Biochemist: The target is an RCK C-terminal domain-containing protein from Cyanophyceae.

Target sequence: MWEYVTIDHQTVLVTEYNIEAGDTLKGLILAEIAYGYGVVTILYQKPPNESKLMPSDDIKLAVGDRLIVLATINGLKRIENGEIKQPTWQIMIESAPSEYAIFQGANEIVGISGCSINQARELMNNLPGILPKPLYKHQAQRLLITLKKAFVKARLIINN

Starting minibinder: MSPFEELREIAKKNGKKFDFRIEIKGDIIIVRFSDGSIARIKVDKLTSEEVVLALGELLRKYLS

Modelled complex:
Amino acid sequence: MWEYVTIDHQTVLVTEYNIEAGDTLKGLILAEIAYGYGVVTILYQKPPNESKLMPSDDIKLAVGDRLIVLATINGLKRIENGEIKQPTWQIMIESAPSEYAIFQGANEIVGISGCSINQARELMNNLPGILPKPLYKHQAQRLLITLKKAFVKARLIINN
Amino acid sequence: MSPFEELREIAKKNGKKFDFRIEIKGDIIIVRFSDGSIARIKVDKLTSEEVVLALGELLRKYLS
């Protein structure tokens, strides 16, 4: 059917991307390629048998991984040049009302930010505190929404 | 087989439908899904990368 469309003078396409040795994307999580390059992963395959449709943002890319992505041509060019957008949004976690909220907050932090479960648990058990890494705007907004649903109070820290 | 057709086959194999059409009318993108549902994205203030992110969120909603 469609495999590309032009939006705002940019081509948007669905295409395969294979992670090869020396690839710019090696070691990045799927959130970073989505928000840092504008390359959204629809299918993730790790040989020989792992395949995930709409995979989790915290999956880390390795040599041999195969993706099918929704991307702009400009985003793919930026990958070639290593021109990743930098995350600049910090989040403060203020409070959690229960052990369950602490547990859920830690899981959401891992799934959205890709920090380790140990880092997330340490933060949630020592509130208030700041996430150990900055996030992209949409990444941060998604985390705030998800934390609110788990009754975890959090807010953006604006860097100027 | 194209990447889009491959995604359709994989989605079908997992009991999900990956079947949508994109139509552009001025500054609005209309996404039509196989179940007849419609989503609209107003792109007059969005970059193409922001449009890609918005499309990704729609696909996550329909494929999960």

Structural biologist: All structures and outcomes here are model predictions, untested by experiment.

Biochemist: Would the binder replacement Leu59His be a gain or a loss for binding?

Structural biologist: A predicted loss. Leu59, in the binder's second helix, rests against the target's Ile42 and Met54. Histidine reaches both, but its polar ring probably suits that greasy surface less well. The binder's Phe20 and Leu55 also lose contact with target Trp2 and Leu70, respectively.

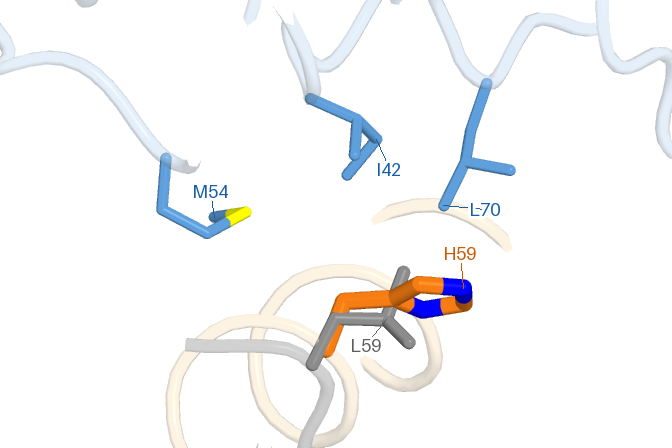
Leu59His beside target Ile42, Met54 and Leu70, with the old side chain gray, the new one orange and target residues blue. Throughout, dashed lines are the polar contacts of just the one model drawn; only those that persist from model to model count as bonds in the text.

Biochemist: I can only afford variants that improve binding. Does Phe4Leu qualify?

Structural biologist: It doesn't; predicted binding is flat. Phe4, in the first helix, lies against target Trp2. Leucine keeps that contact and adds target Glu3, so an aromatic ring seems dispensable. The starting design remains the incumbent.

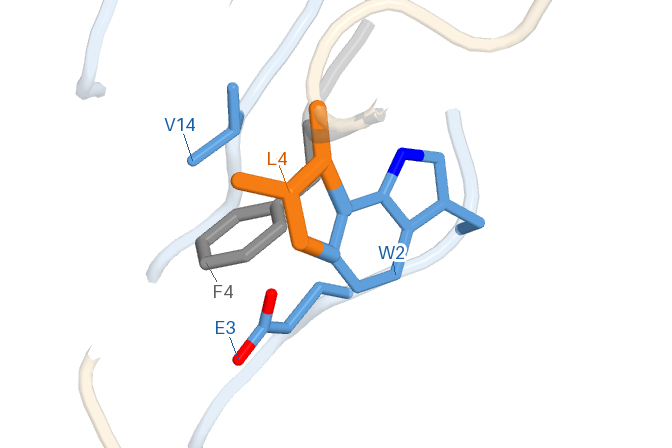
Phe4Leu with target Trp2, Glu3 and Val14.

Biochemist: Would Val51Glu lose grip on the target?

Structural biologist: Yes, its predicted grip loosens sharply. Val51, in the second helix, meets target Ile7. With glutamate, the model cannot place the binder reliably. Burying a charge against a hydrocarbon side chain is a likely cause.

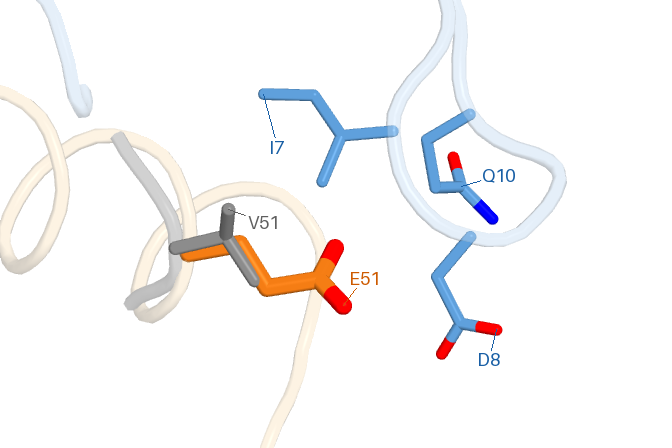
Val51Glu near target Ile7, Asp8 and Gln10.

Biochemist: Say what Ser2Tyr/Phe18Glu/Glu49Asn does to the interaction.

Structural biologist: It loosens it greatly in the prediction. Binder position 2 trades a hydrogen bond to target Glu3 for contact with target Met1. Loop residue 18 leaves target Ile42. Position 49, in the second helix, loses salt bridges to target Arg78 and Lys85, and only grazes Tyr37, Gly38 and Thr72. This step cannot apportion the blame.

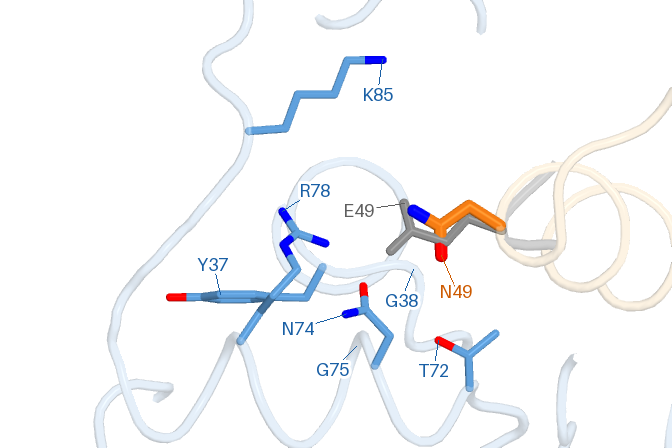
Glu49Asn with target residues including Gly38, Arg78 and Lys85.

Biochemist: Does the binder do better with Glu50Met/Glu57Asn/Leu59Gln?

Structural biologist: No, it is predicted to do far worse, with no dependable binding arrangement. In the incumbent, Glu50 and Glu57 only brush target His138 and Tyr35, respectively. Putting polar glutamine in place of Leu59 echoes the histidine result, but all three replacements in this helix could contribute.

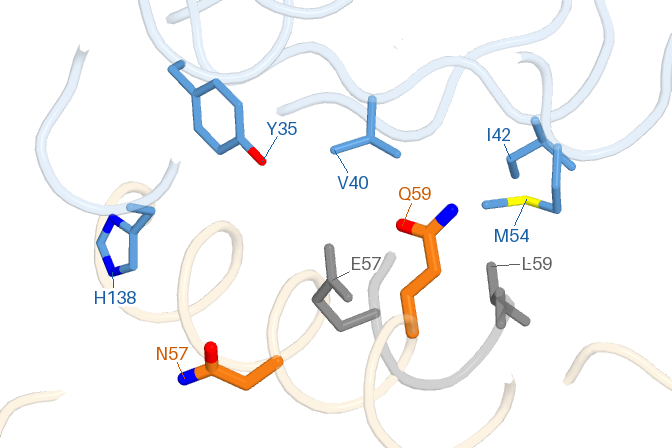
Leu59Gln and Glu57Asn laid onto the earlier design's pose, near target Tyr35, Ile42, Met54 and His138.

Biochemist: Is Ser2Arg a gain or a loss?

Structural biologist: A computed loss. At the binder's N-terminus, serine's hydrogen bond to target Glu3 becomes a salt bridge, and binder Pro3 and Phe4 also engage Glu3. However, Pro3 leaves target Thr15 and Ile68, and binder Phe20 leaves Trp2. The new charge pair may come at the expense of nearby packing.

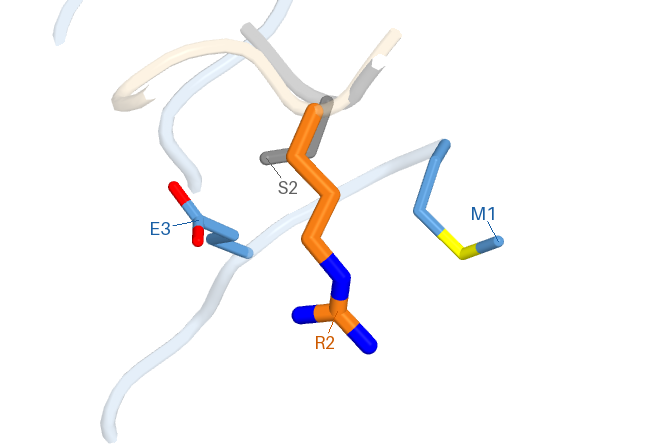
Ser2Arg beside target Met1 and Glu3.

Biochemist: Does Glu49Gln earn a place in my budget?

Structural biologist: It doesn't; predicted binding falls steeply. Glutamine still touches target Gly38 and hydrogen-bonds to the backbone of Tyr35, but the salt bridges to Arg78 and Lys85 vanish. Since the two side chains are nearly the same shape, the negative charge is probably what matters, consistent with the variant containing Asn49.

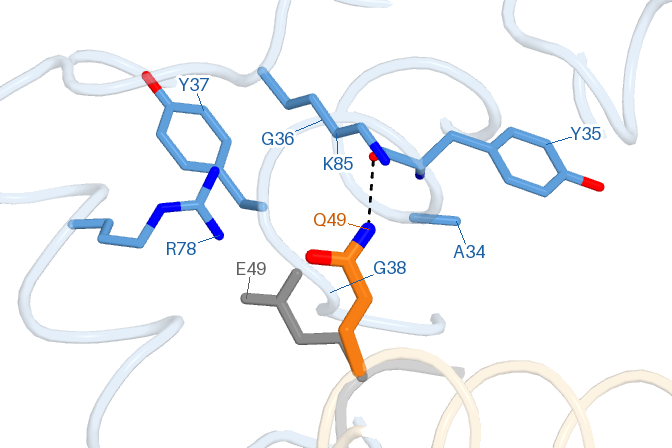
Glu49Gln with target Tyr35, Gly38, Arg78 and Lys85.

Biochemist: Would Phe18Met weaken the binder's hold?

Structural biologist: Yes, the modelled hold loosens. Phe18 reaches target Ile42 from a loop, whereas methionine, like glutamate earlier, finds no lasting contact. Binder Phe20 also loses target Trp2. Hydrophobicity alone seems insufficient; the ring's bulk and rigidity may be needed.

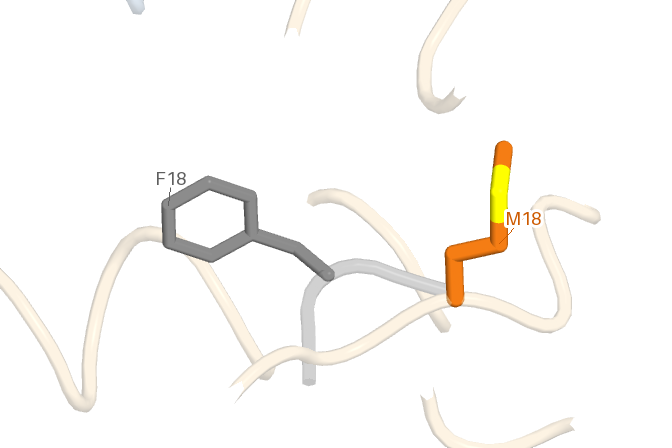
Phe18Met, with the old binder laid onto the new pose and no target residue close enough to draw.

Biochemist: Tell me what Leu53Ile does to the interaction.

Structural biologist: It tightens it, by prediction. Leu53, in the second helix, sits against target Ala34 and Tyr35. Isoleucine keeps Tyr35 and exchanges Ala34 for His138. Branching nearer the backbone may fit this spot better, apparently outweighing a new like-charge approach between binder Glu5 and target Glu3. This variant becomes the incumbent.

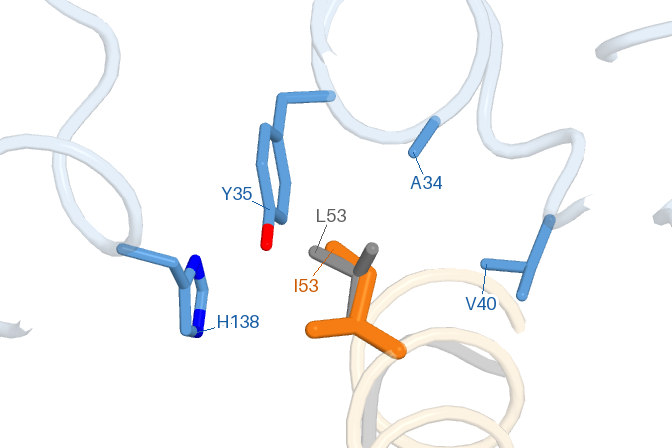
Leu53Ile among target Ala34, Tyr35, Val40 and His138.

Biochemist: Does it bind better with Met1Arg/Ile29Leu/Val43Met added?

Structural biologist: Yes, better in the model. None of the three positions steadily touches the target in the incumbent. Now Leu29, on the binder's second strand, nestles against target Ile7, which loop residue Met43 also skims. Arg1 makes no stable contact, though binder Glu5 no longer sits near target Glu3. Better coverage of Ile7 and less repulsion are both plausible, but no single replacement can be credited. All three join Ile53 in the new incumbent.

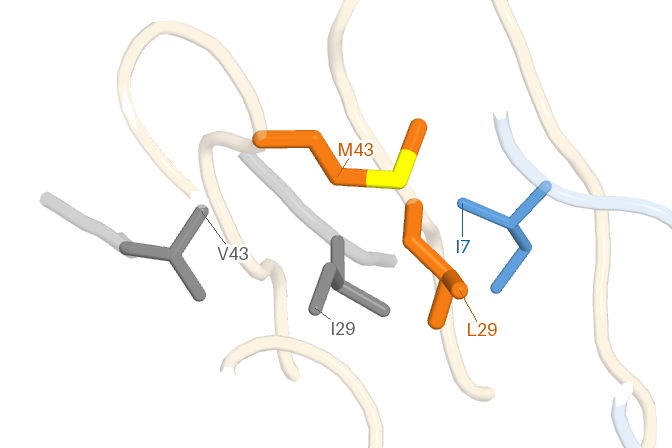
Ile29Leu and Val43Met around target Ile7.

Biochemist: Would Asn14Gln count as a gain or a loss?

Structural biologist: Neither, the model suggests. Asn14, in the first helix, has no persistent target contact. The longer glutamine just reaches target Ser51 and Leu53, probably too lightly to matter.

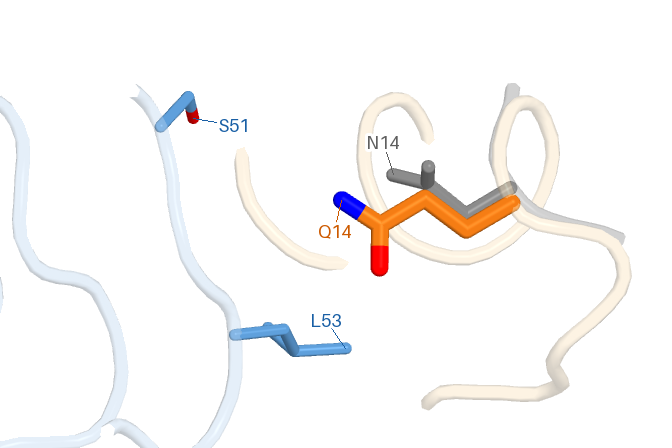
Asn14Gln near target Ser51 and Leu53.

Biochemist: If I pay only for improvements, does Ile22Val qualify?

Structural biologist: It doesn't; expected binding stays level. On the first strand, Ile22 contacts target Trp2. Valine keeps that and adds target Val5, so either branched hydrophobic side chain appears adequate. The incumbent keeps isoleucine.

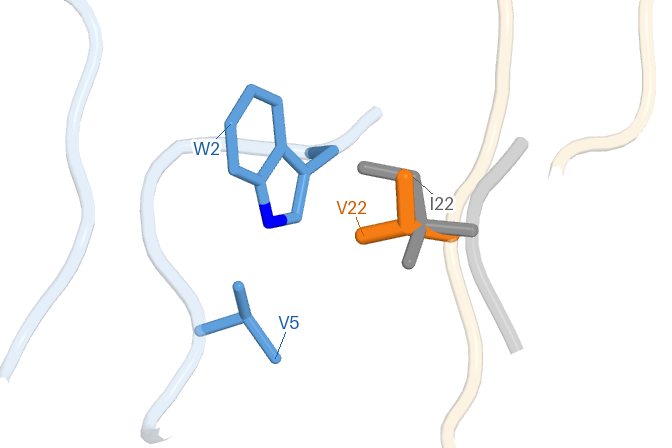
Ile22Val with target Trp2 and Val5.

Biochemist: Would an Arg60Ile variant lose its grip?

Structural biologist: Yes, its computed grip slackens. Arg60, late in the second helix, lies along target Met54, hydrogen-bonds to the backbone of Met54 and Pro55, and forms a salt bridge with Asp57. Isoleucine keeps only the Met54 packing. Those polar bonds seem worth more than relief from the nearby positive charge of target Arg142.

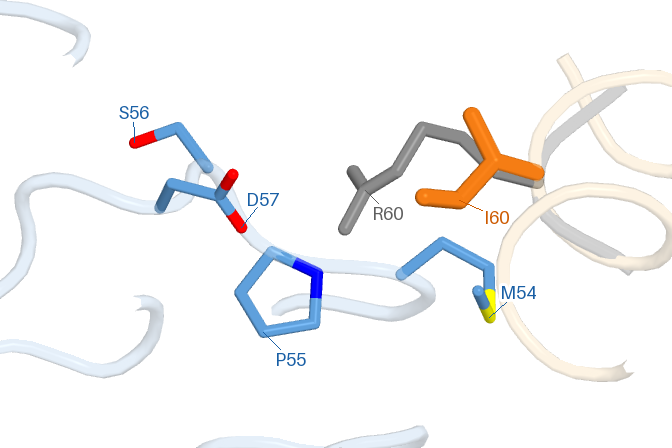
Arg60Ile beside target Met54, Pro55, Ser56 and Asp57.

Biochemist: Say how Arg60Gln affects the interaction.

Structural biologist: It is predicted to loosen it. Glutamine, although polar, also keeps only the Met54 packing, suggesting that arginine's reach and charge both count. The first helix rearranges its contacts too, with binder Glu6 losing its salt bridge to target Arg66.

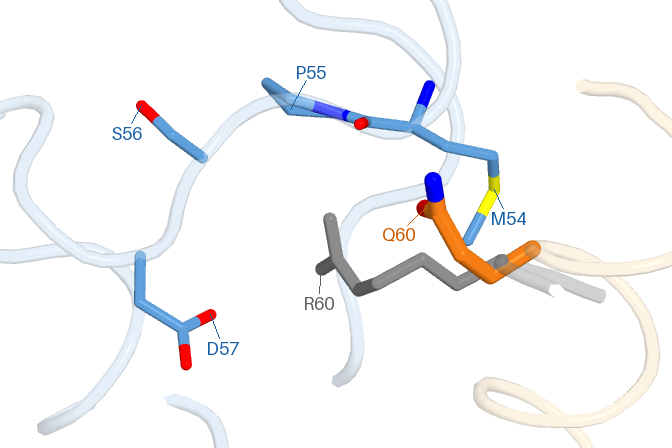
Arg60Gln beside target Met54, Pro55, Ser56 and Asp57.

Biochemist: Is binding better with Glu6Ala/Leu63Tyr/Ser64Asn?

Structural biologist: No, worse by the prediction. Glu6 pairs with target Arg66 and leans on Ile68; alanine loses both and merely skirts Leu43, Gln45 and Ser51. At the end of the second helix, Tyr63 keeps target Leu53 but gives up Met54. Position 64 stays uninvolved. Either set of lost contacts could explain the decline.

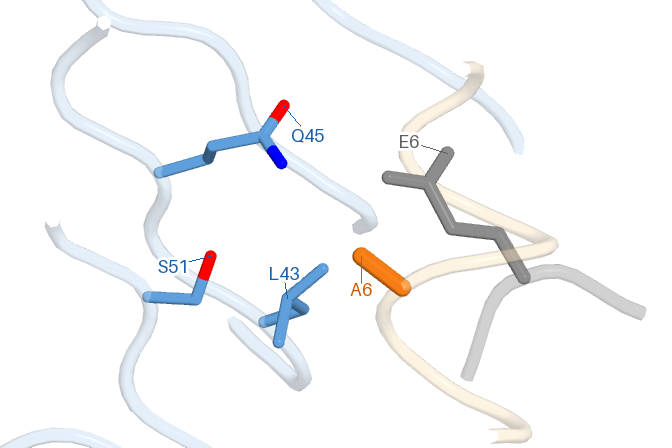
Glu6Ala near target Leu43, Gln45 and Ser51, with the old binder laid onto the new pose.

Biochemist: And Ser2Val/Gly56Ser/Glu57Ala, gain or loss?

Structural biologist: A large predicted loss. Val2 cannot make serine's hydrogen bond to target Glu3, and Ala57 drops the contact that the incumbent's Glu57 makes with target His138. Gly56 lies close to target Val40, Met54 and Leu70; serine presses on Val40 and might crowd the second helix, as binder Val52 loses target Ala71. The three effects cannot be separated.

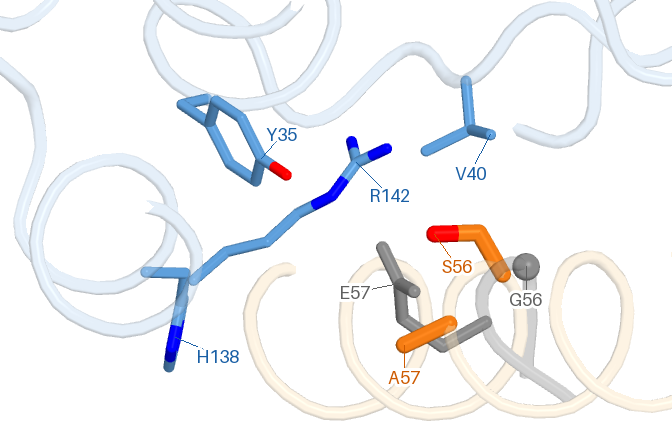
Gly56Ser and Glu57Ala with target Tyr35, Val40, His138 and Arg142.

Biochemist: Which design comes out best overall?

Structural biologist: The one carrying Met1Arg/Ile29Leu/Val43Met/Leu53Ile. It is predicted to bind better than the start, with a confidently modelled interface.

Final sequence: RSPFEELREIAKKNGKKFDFRIEIKGDILIVRFSDGSIARIKMDKLTSEEVVIALGELLRKYLS

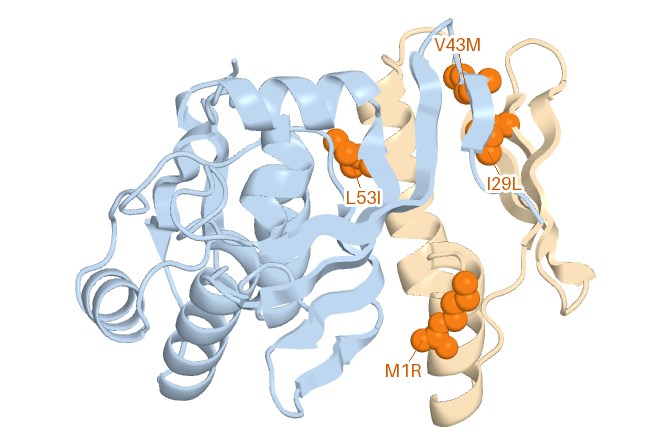
The final complex, with the target pale blue, the binder pale orange and side chains that differ from the start as orange spheres.

Biochemist: So what does this target want from a binder?

Structural biologist: The predictions favor a hydrophobic face secured by specific charges. On the binder's second helix, that means nonpolar Val51 against target Ile7, Leu59 against Met54, and isoleucine over leucine at 53, against Tyr35. Binder Val52 and Leu55, never varied, meet target Leu70, while Leu7 and Phe18 cover Ile42. The Arg1, Leu29 and Met43 combination is favored as a set.

Among charges, the predictions most strongly favor binder Glu49 facing target Arg78 and Lys85, followed by Arg60 facing Asp57 and the neighboring backbone. Binder Glu6, Gly56, Glu57 and Leu63 look worth keeping, though they change only in combinations. Positions 4, 14 and 22 tolerate the conservative replacements tried.

The predictions argue against polar side chains at 51 or 59, removing the charge at 49 or 60, and giving up the ring at 18. They also favor keeping the small, hydrogen-bonding Ser2, where even a new salt bridge fails to improve modelled binding.